Scientist: The target is the phosphocarrier protein HPr: MVEKNITIANPSGLHTRPAKRIVDVARAFASEITFIKEGRDGSAKNLLKLMKLGITLGNTITVRCEGEDESAALESISAALASLSE

The starting nanobody, numbered sequentially, is: QVQLQESGGGSVQPGGSLTLSCAASGYPFINVYIGWFRQAPGKENEGVAAIFGYRGRTTYADSVKGRFTISRDNAKDTVYLRMNSLKPEDTAIYYCASGFTASLDPEDWDYWGQGTQVTVSS

A model of the two together, with the target as the first chain:
Amino acid sequence: MVEKNITIANPSGLHTRPAKRIVDVARAFASEITFIKEGRDGSAKNLLKLMKLGITLGNTITVRCEGEDESAALESISAALASLSE
Amino acid sequence: QVQLQESGGGSVQPGGSLTLSCAASGYPFINVYIGWFRQAPGKENEGVAAIFGYRGRTTYADSVKGRFTISRDNAKDTVYLRMNSLKPEDTAIYYCASGFTASLDPEDWDYWGQGTQVTVSS
Repeated sequence: MVEKNITIANPSGLHTRPAKRIVDVARAFASEITFIKEGRDGSAKNLLKLMKLGITLGNTITVRCEGEDESAALESISAALASLSE
Repeated sequence: QVQLQESGGGSVQPGGSLTLSCAASGYPFINVYIGWFRQAPGKENEGVAAIFGYRGRTTYADSVKGRFTISRDNAKDTVYLRMNSLKPEDTAIYYCASGFTASLDPEDWDYWGQGTQVTVSS
């Protein structure tokens, strides 16, 4: 299991389009990928669960990856989050 | 700085084959999708195929399934589009693009190459 705290920097946070980009990357990995915000969590592979976390600009979340490809998953999700512009 | 360079375009007769290459640099290539898109004269840009760098998950447009194969060589940071059974309607400028999406919608992609011309005619 690996994890990292990431502060959300895109203006819209994880609304529909940004969240879908994260889901597309997350589904490429076998590992479980969980976003955690203030004691609530959701799978990064599930668009509705991600959106329900209410992640907005300036929030710090924990990205947790667990499985055979956990390190590659964390690296790719971190890059996808940093790529968000809207 | 992300850079994408297409190569392998040219002219071919109907039924022929061509392989396009997309060399990428400037970002951890394993962490992104690379896609092929095409634009024929007077038509909208449309998605053809996409591949993820880690484990090679692929997506294809219905119009090219069974004829085109997208593949990846991670040692060379290069993605290939092998095009078989080419038809005149495959004539277009072909672009590679990178992004964090499996979508075949051009608006969802971040970085674009300059394009390579493919012409299918007798």

Colleague: All the structures and binding effects we discuss are computed predictions rather than measurements.

Scientist: What happens in the first trial, with the binder swaps N31S and Y54H?

Colleague: N31 in CDR1 hydrogen-bonds to the target's E75 and S76, while Y54 in CDR2 rests against target residues F29, D69 and A72. The pair is predicted to be harmless but no help, so the starting sequence remains the working design. Serine keeps only S76, and histidine keeps all of tyrosine's partners, suggesting that another ring can serve there.

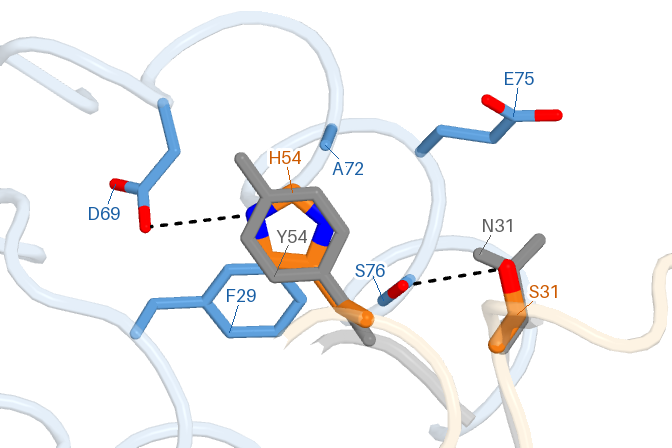
N31S and Y54H near target F29, D69, A72, E75 and S76, with old side chains gray, new ones orange and target residues blue. Each close-up shows one of several predicted models, with close polar atoms joined by dashes; the text goes by what most predictions agree on, which may be fewer bonds.

Scientist: What about Y27N with D108S?

Colleague: Y27 in CDR1 has no lasting contact. D108 in CDR3 forms a salt bridge with target R17 and a backbone hydrogen bond to target R21. The variant is predicted to bind worse and is dropped. It has no reliable pose, but losing the charge opposite R17 may contribute.

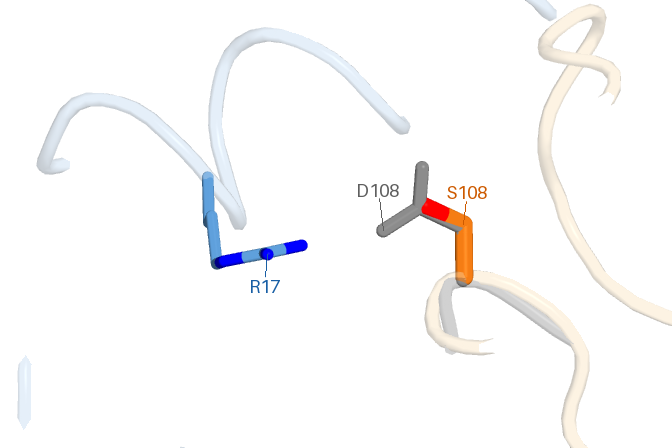
D108S beside target R17, overlaid on the earlier pose.

Scientist: And R57E together with S103R?

Colleague: R57 in CDR2 hydrogen-bonds to the backbone of target R27 and touches target A28; S103 in CDR3 grazes target D24. This combination is computed to be unfavorable, and neither swap stays. The binder's placement becomes uncertain, so contacts cannot tell us why.

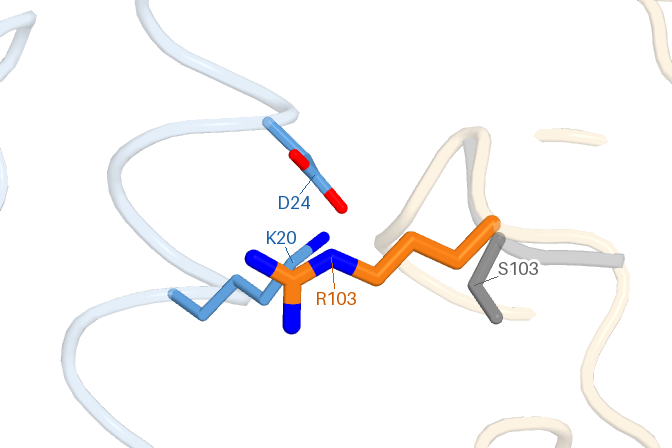
S103R near target K20 and D24, overlaid on the earlier pose.

Scientist: Suppose N31S is paired with D108N?

Colleague: These alter the binder's links to target E75, S76 and R17. The modelled interface deteriorates, and both are discarded. No dependable pose emerges. Since N31S is tolerated alongside Y54H, I suspect D108N, which keeps aspartate's shape but removes its charge.

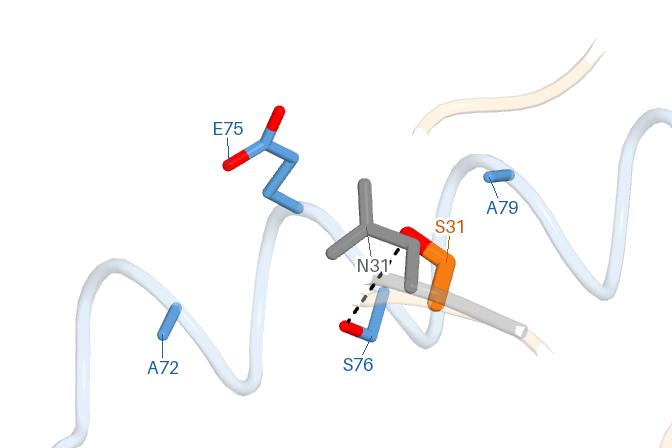
N31S with target A72, E75, S76 and A79.

Scientist: How do Y27D and Y54N fare?

Colleague: Of these binder tyrosines, only Y54 steadily touches the target, around F29. Replacing both is predicted to be harmful, so they stay. The new geometry is unresolved, though a small amide might cover that phenyl ring poorly.

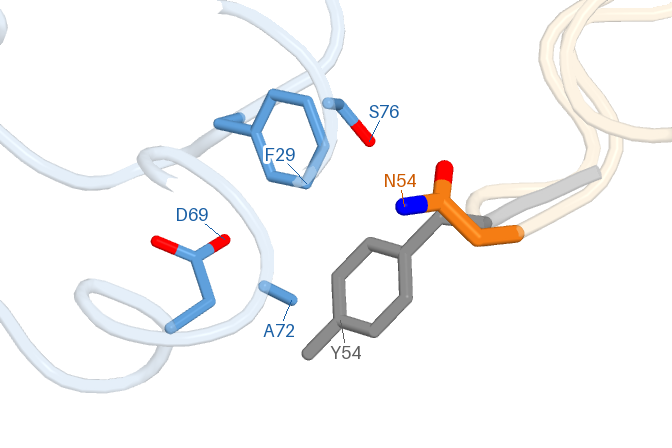
Y54N near target F29, D69, A72 and S76, overlaid on the earlier pose.

Scientist: What does T101S do alone?

Colleague: T101 in CDR3 hydrogen-bonds to target D24. Predicted binding is essentially unchanged, and the working design keeps threonine. Serine makes the same bond, so the hydroxyl seems to matter more than the methyl group.

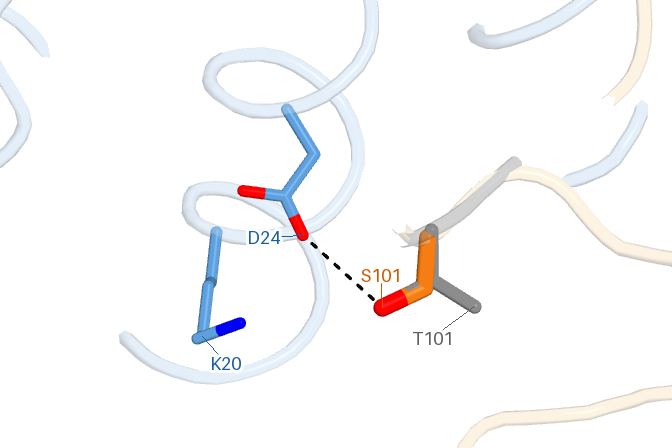
T101S with target K20 and D24.

Scientist: And T101H plus D108E?

Colleague: The original residues hold target D24 and R17, respectively. The pair is computed to be unfavorable and is set aside. Without a trustworthy pose, I can only suggest that a bulky ring or a longer acid spoils the spacing of those polar contacts.

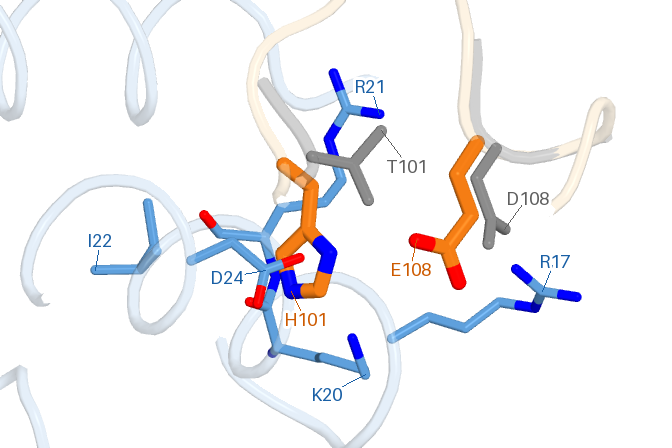
T101H and D108E near target R17, R21 and D24, overlaid on the earlier pose.

Scientist: What comes of Y33Q with F100Y?

Colleague: Y33 in CDR1 hydrogen-bonds to the backbone of target D24. F100 in CDR3 lies across the target's helical residues V25, A79, A80 and S83. Together the swaps are predicted to destabilize the complex, and neither is kept. The binding arrangement is unclear, and this trial cannot separate their effects.

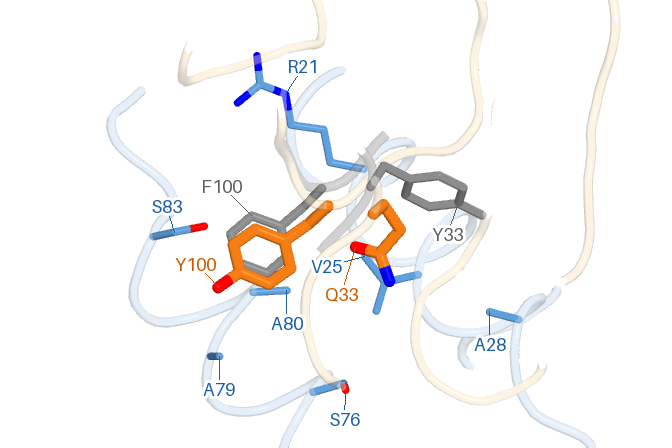
Y33Q and F100Y with target V25, A28, A79, A80 and S83.

Scientist: How about N31L and D110E?

Colleague: N31 bonds to target E75 and S76, and D110 in CDR3 makes a salt bridge with target R21. Predicted binding worsens, leaving the working design as it is. No pose is convincing; either losing the polar amide or lengthening the acid could be responsible.

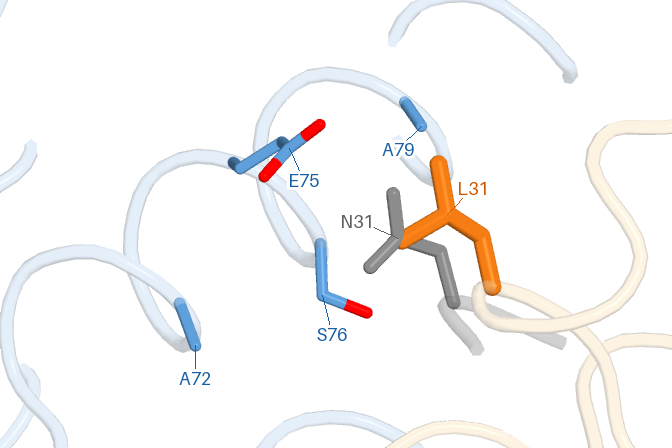
N31L with target A72, E75, S76 and A79.

Scientist: What if F100R accompanies E107F?

Colleague: F100 covers the largely nonpolar patch around target V25, while E107 in CDR3 only brushes target R17. This pair is predicted to be harmful and is left behind. Its contacts are uncertain, but arginine plausibly pays a price for bringing charge into that patch.

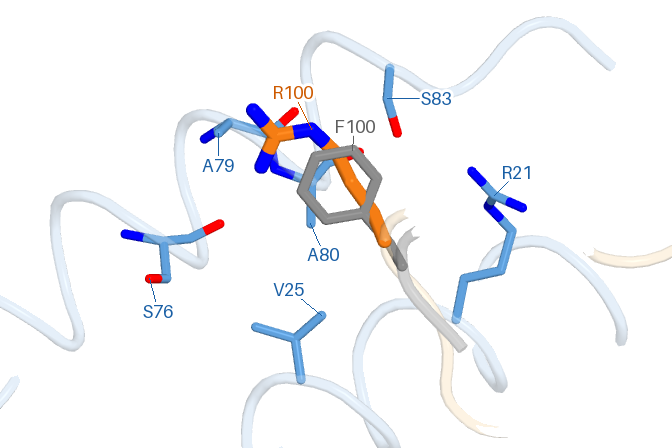
F100R near target R21, V25, A79 and A80, overlaid on the earlier pose.

Scientist: And D110W by itself?

Colleague: That replaces the acid paired with target R21. The modelled interface deteriorates, so aspartate stays. The variant cannot be placed reliably, but tryptophan cannot form a salt bridge, and its bulk may also be hard to fit.

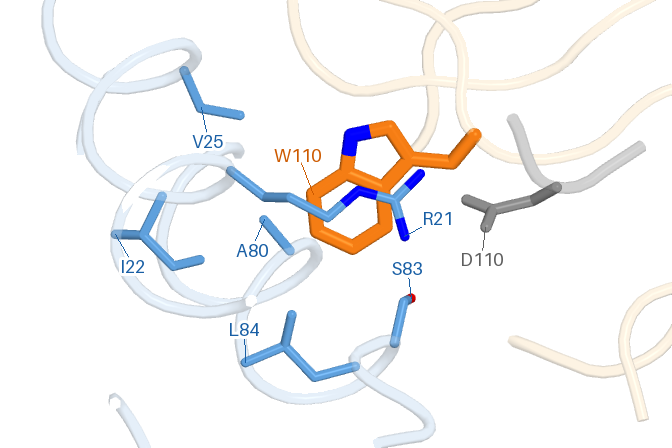
D110W with target R21, I22, V25 and L84.

Scientist: What does N31H do?

Colleague: Again we start from asparagine's hydrogen bonds to target E75 and S76. This variant is predicted to bind far better and becomes the working design. Histidine loses the E75 bond but keeps the S76 bond, lies against both residues and reaches target A79. Binder F52 also gains contact with target V25. A polar ring probably covers more of the helix while still hydrogen-bonding.

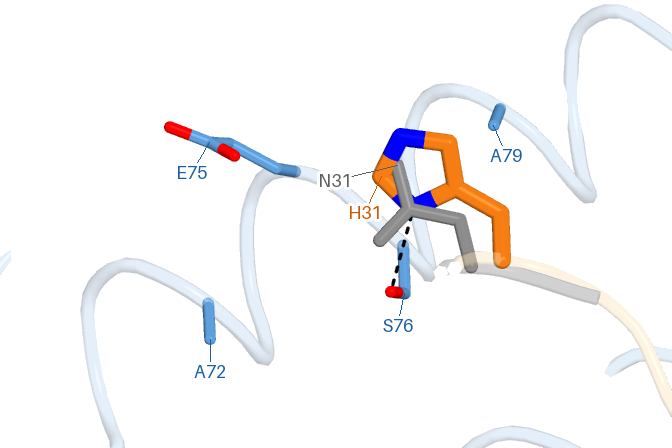
N31H with target A72, E75, S76 and A79.

Scientist: From there, what about F100Y with A102N?

Colleague: F100 occupies the patch around target V25. A102 in CDR3 touches target D24 and makes a backbone hydrogen bond to it. The modelled interface improves, and both swaps are carried forward. Tyrosine retains phenylalanine's contacts and adds target R21, whereas N102 hardly reaches D24. That hints at a benefit from tyrosine, and at Y33Q as the problem in the earlier pairing, but neither is isolated and the background differs.

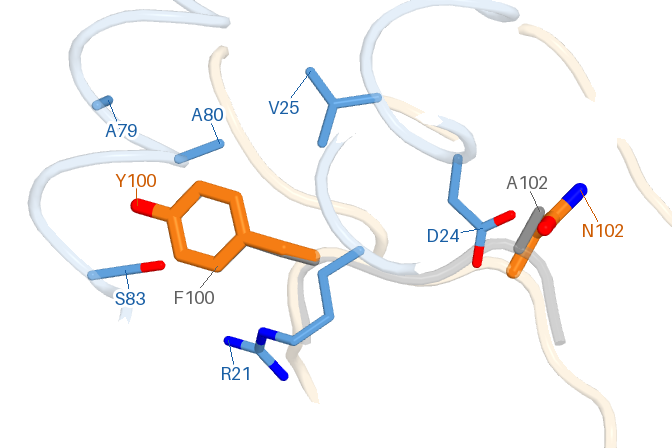
F100Y and A102N with target R21, D24, V25, A79, A80 and S83.

Scientist: What happens with H31L?

Colleague: H31 sits against target E75, S76 and A79, hydrogen-bonding to S76. Leucine is computed to be strongly unfavorable, so histidine remains. L31 still touches E75 and S76, with a backbone bond to the latter, but loses A79. Binder F52 loses target V25 and binder Y100 loses target R21, although binder D108 picks up a backbone bond to R21. Histidine may therefore help seat the other loops.

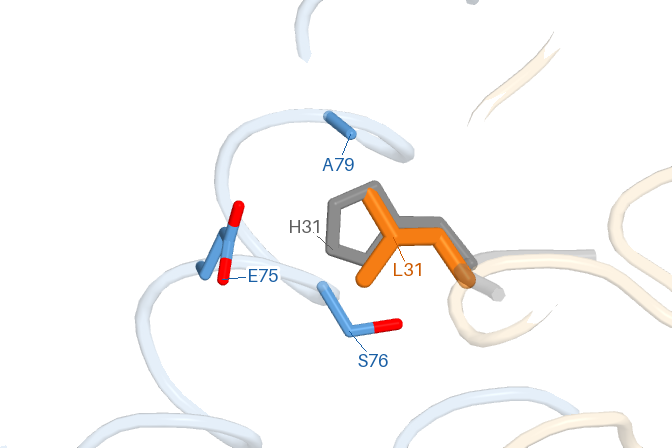
H31L with target E75, S76 and A79.

Scientist: And Y33W combined with R55G?

Colleague: Y33 touches target D24 and bonds to its backbone; R55 in CDR2 forms a salt bridge with target E68. The pair is predicted to stabilize the complex and joins the working design. Tryptophan preserves the backbone bond and leans on target A28, while glycine makes no lasting contact. The salt bridge appears dispensable here, though the gain could come from either the larger ring or a more flexible loop.

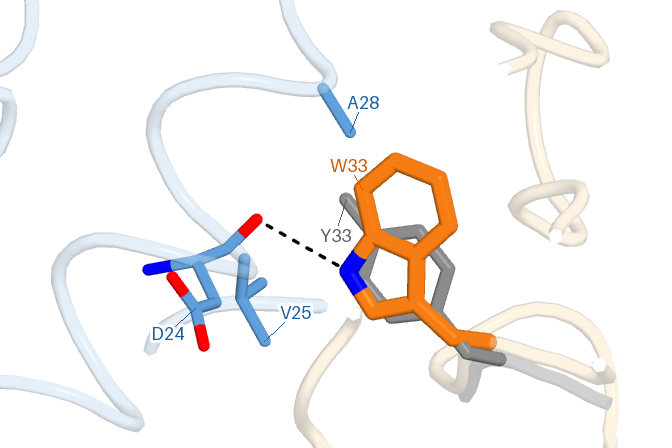
Y33W with target D24, V25 and A28.

Scientist: How does Y54L do with E107Q?

Colleague: Y54 now contacts target F29 and A72, and E107 has no steady partner. The variant is predicted to bind much worse and is dropped. Leucine touches the same residues, glutamine stays unengaged, and binder F52 gains target S76, so the contacts do not explain the loss.

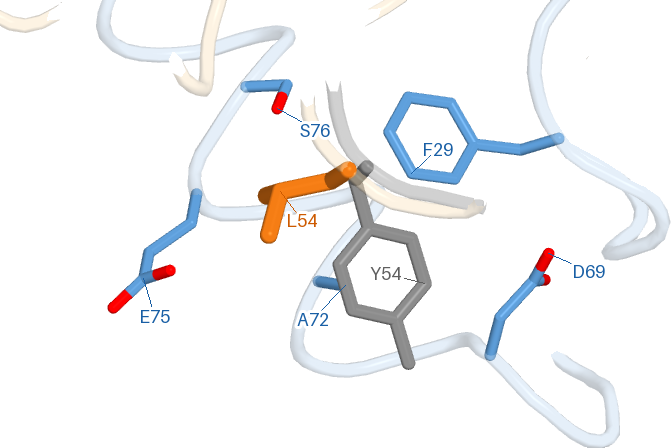
Y54L with target F29, D69, A72 and S76.

Scientist: What about R57E with Y100D?

Colleague: R57 engages target R27 and A28, and Y100 spans the patch around target V25 and A80. The modelled interface deteriorates sharply, and neither swap is adopted. There is no credible pose, but exchanging a broad ring for a short acid on a nonpolar surface is probably costly. R57E, now in two unfavorable pairs, may contribute.

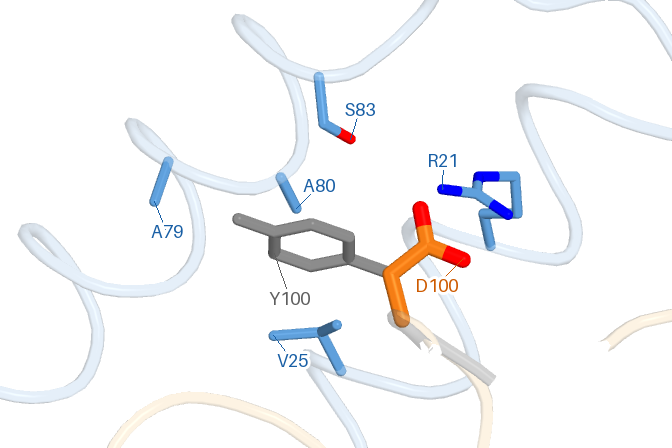
Y100D near target R21, V25, A79 and A80, overlaid on the earlier pose.

Scientist: And F52L with T101V?

Colleague: F52 in CDR2 nestles against target V25, A28 and F29, while T101 bonds to target D24. These swaps are predicted to be very harmful, so the working design stands. The pose is uncertain; leucine may cover less surface, and valine lacks the hydroxyl that threonine and serine share.

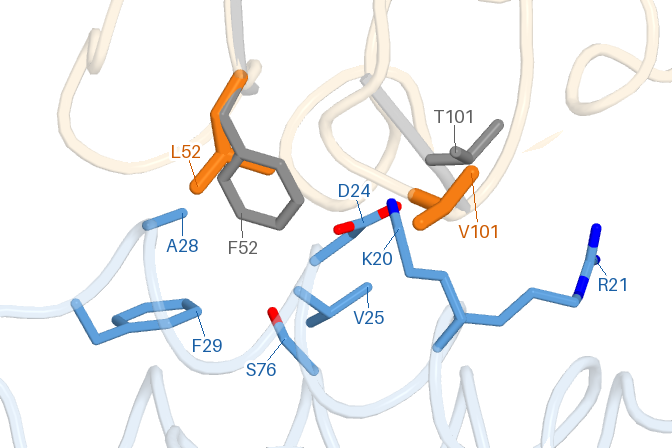
F52L and T101V near target D24, V25, A28 and F29, overlaid on the earlier pose.

Scientist: Which design comes out best overall?

Colleague: The one carrying N31H, Y33W, R55G, F100Y and A102N. Its interface is confidently modelled, and it is predicted to bind far better than the start: QVQLQESGGGSVQPGGSLTLSCAASGYPFIHVWIGWFRQAPGKENEGVAAIFGYGGRTTYADSVKGRFTISRDNAKDTVYLRMNSLKPEDTAIYYCASGYTNSLDPEDWDYWGQGTQVTVSS

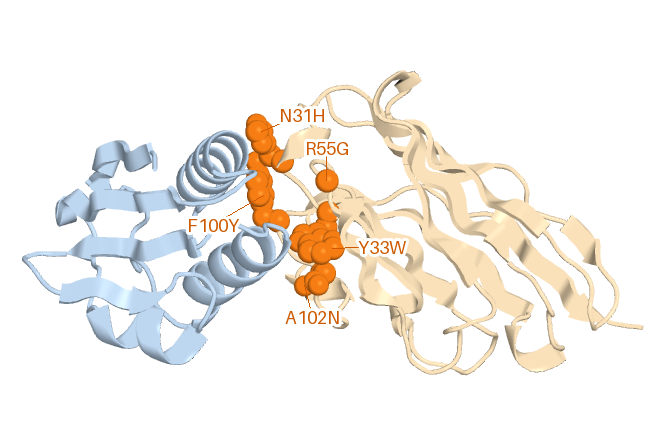
The whole complex, with the target pale blue, the binder pale orange and side chains that differ from the start as orange spheres.

Scientist: So what does this target want from a binder?

Colleague: The predictions favor rings over its small helical side chains and neighboring F29. The clearest case is binder H31, whose polar ring meets target E75, S76 and A79. Binder W33, F52, Y54 and Y100 extend that coverage, though their evidence comes from paired swaps. Around them, the models favor a small hydroxyl side chain at binder position 101 for target D24, aspartates at binder 108 and 110 for target R17 and R21, and probably binder R57 for the backbone of target R27.

They argue against leucine at binder position 31 and tryptophan at 110. More tentatively, they discourage charge at 100, losing the rings at 33, 52 or 54, removing the hydroxyl at 101, and neutralizing or lengthening either aspartate.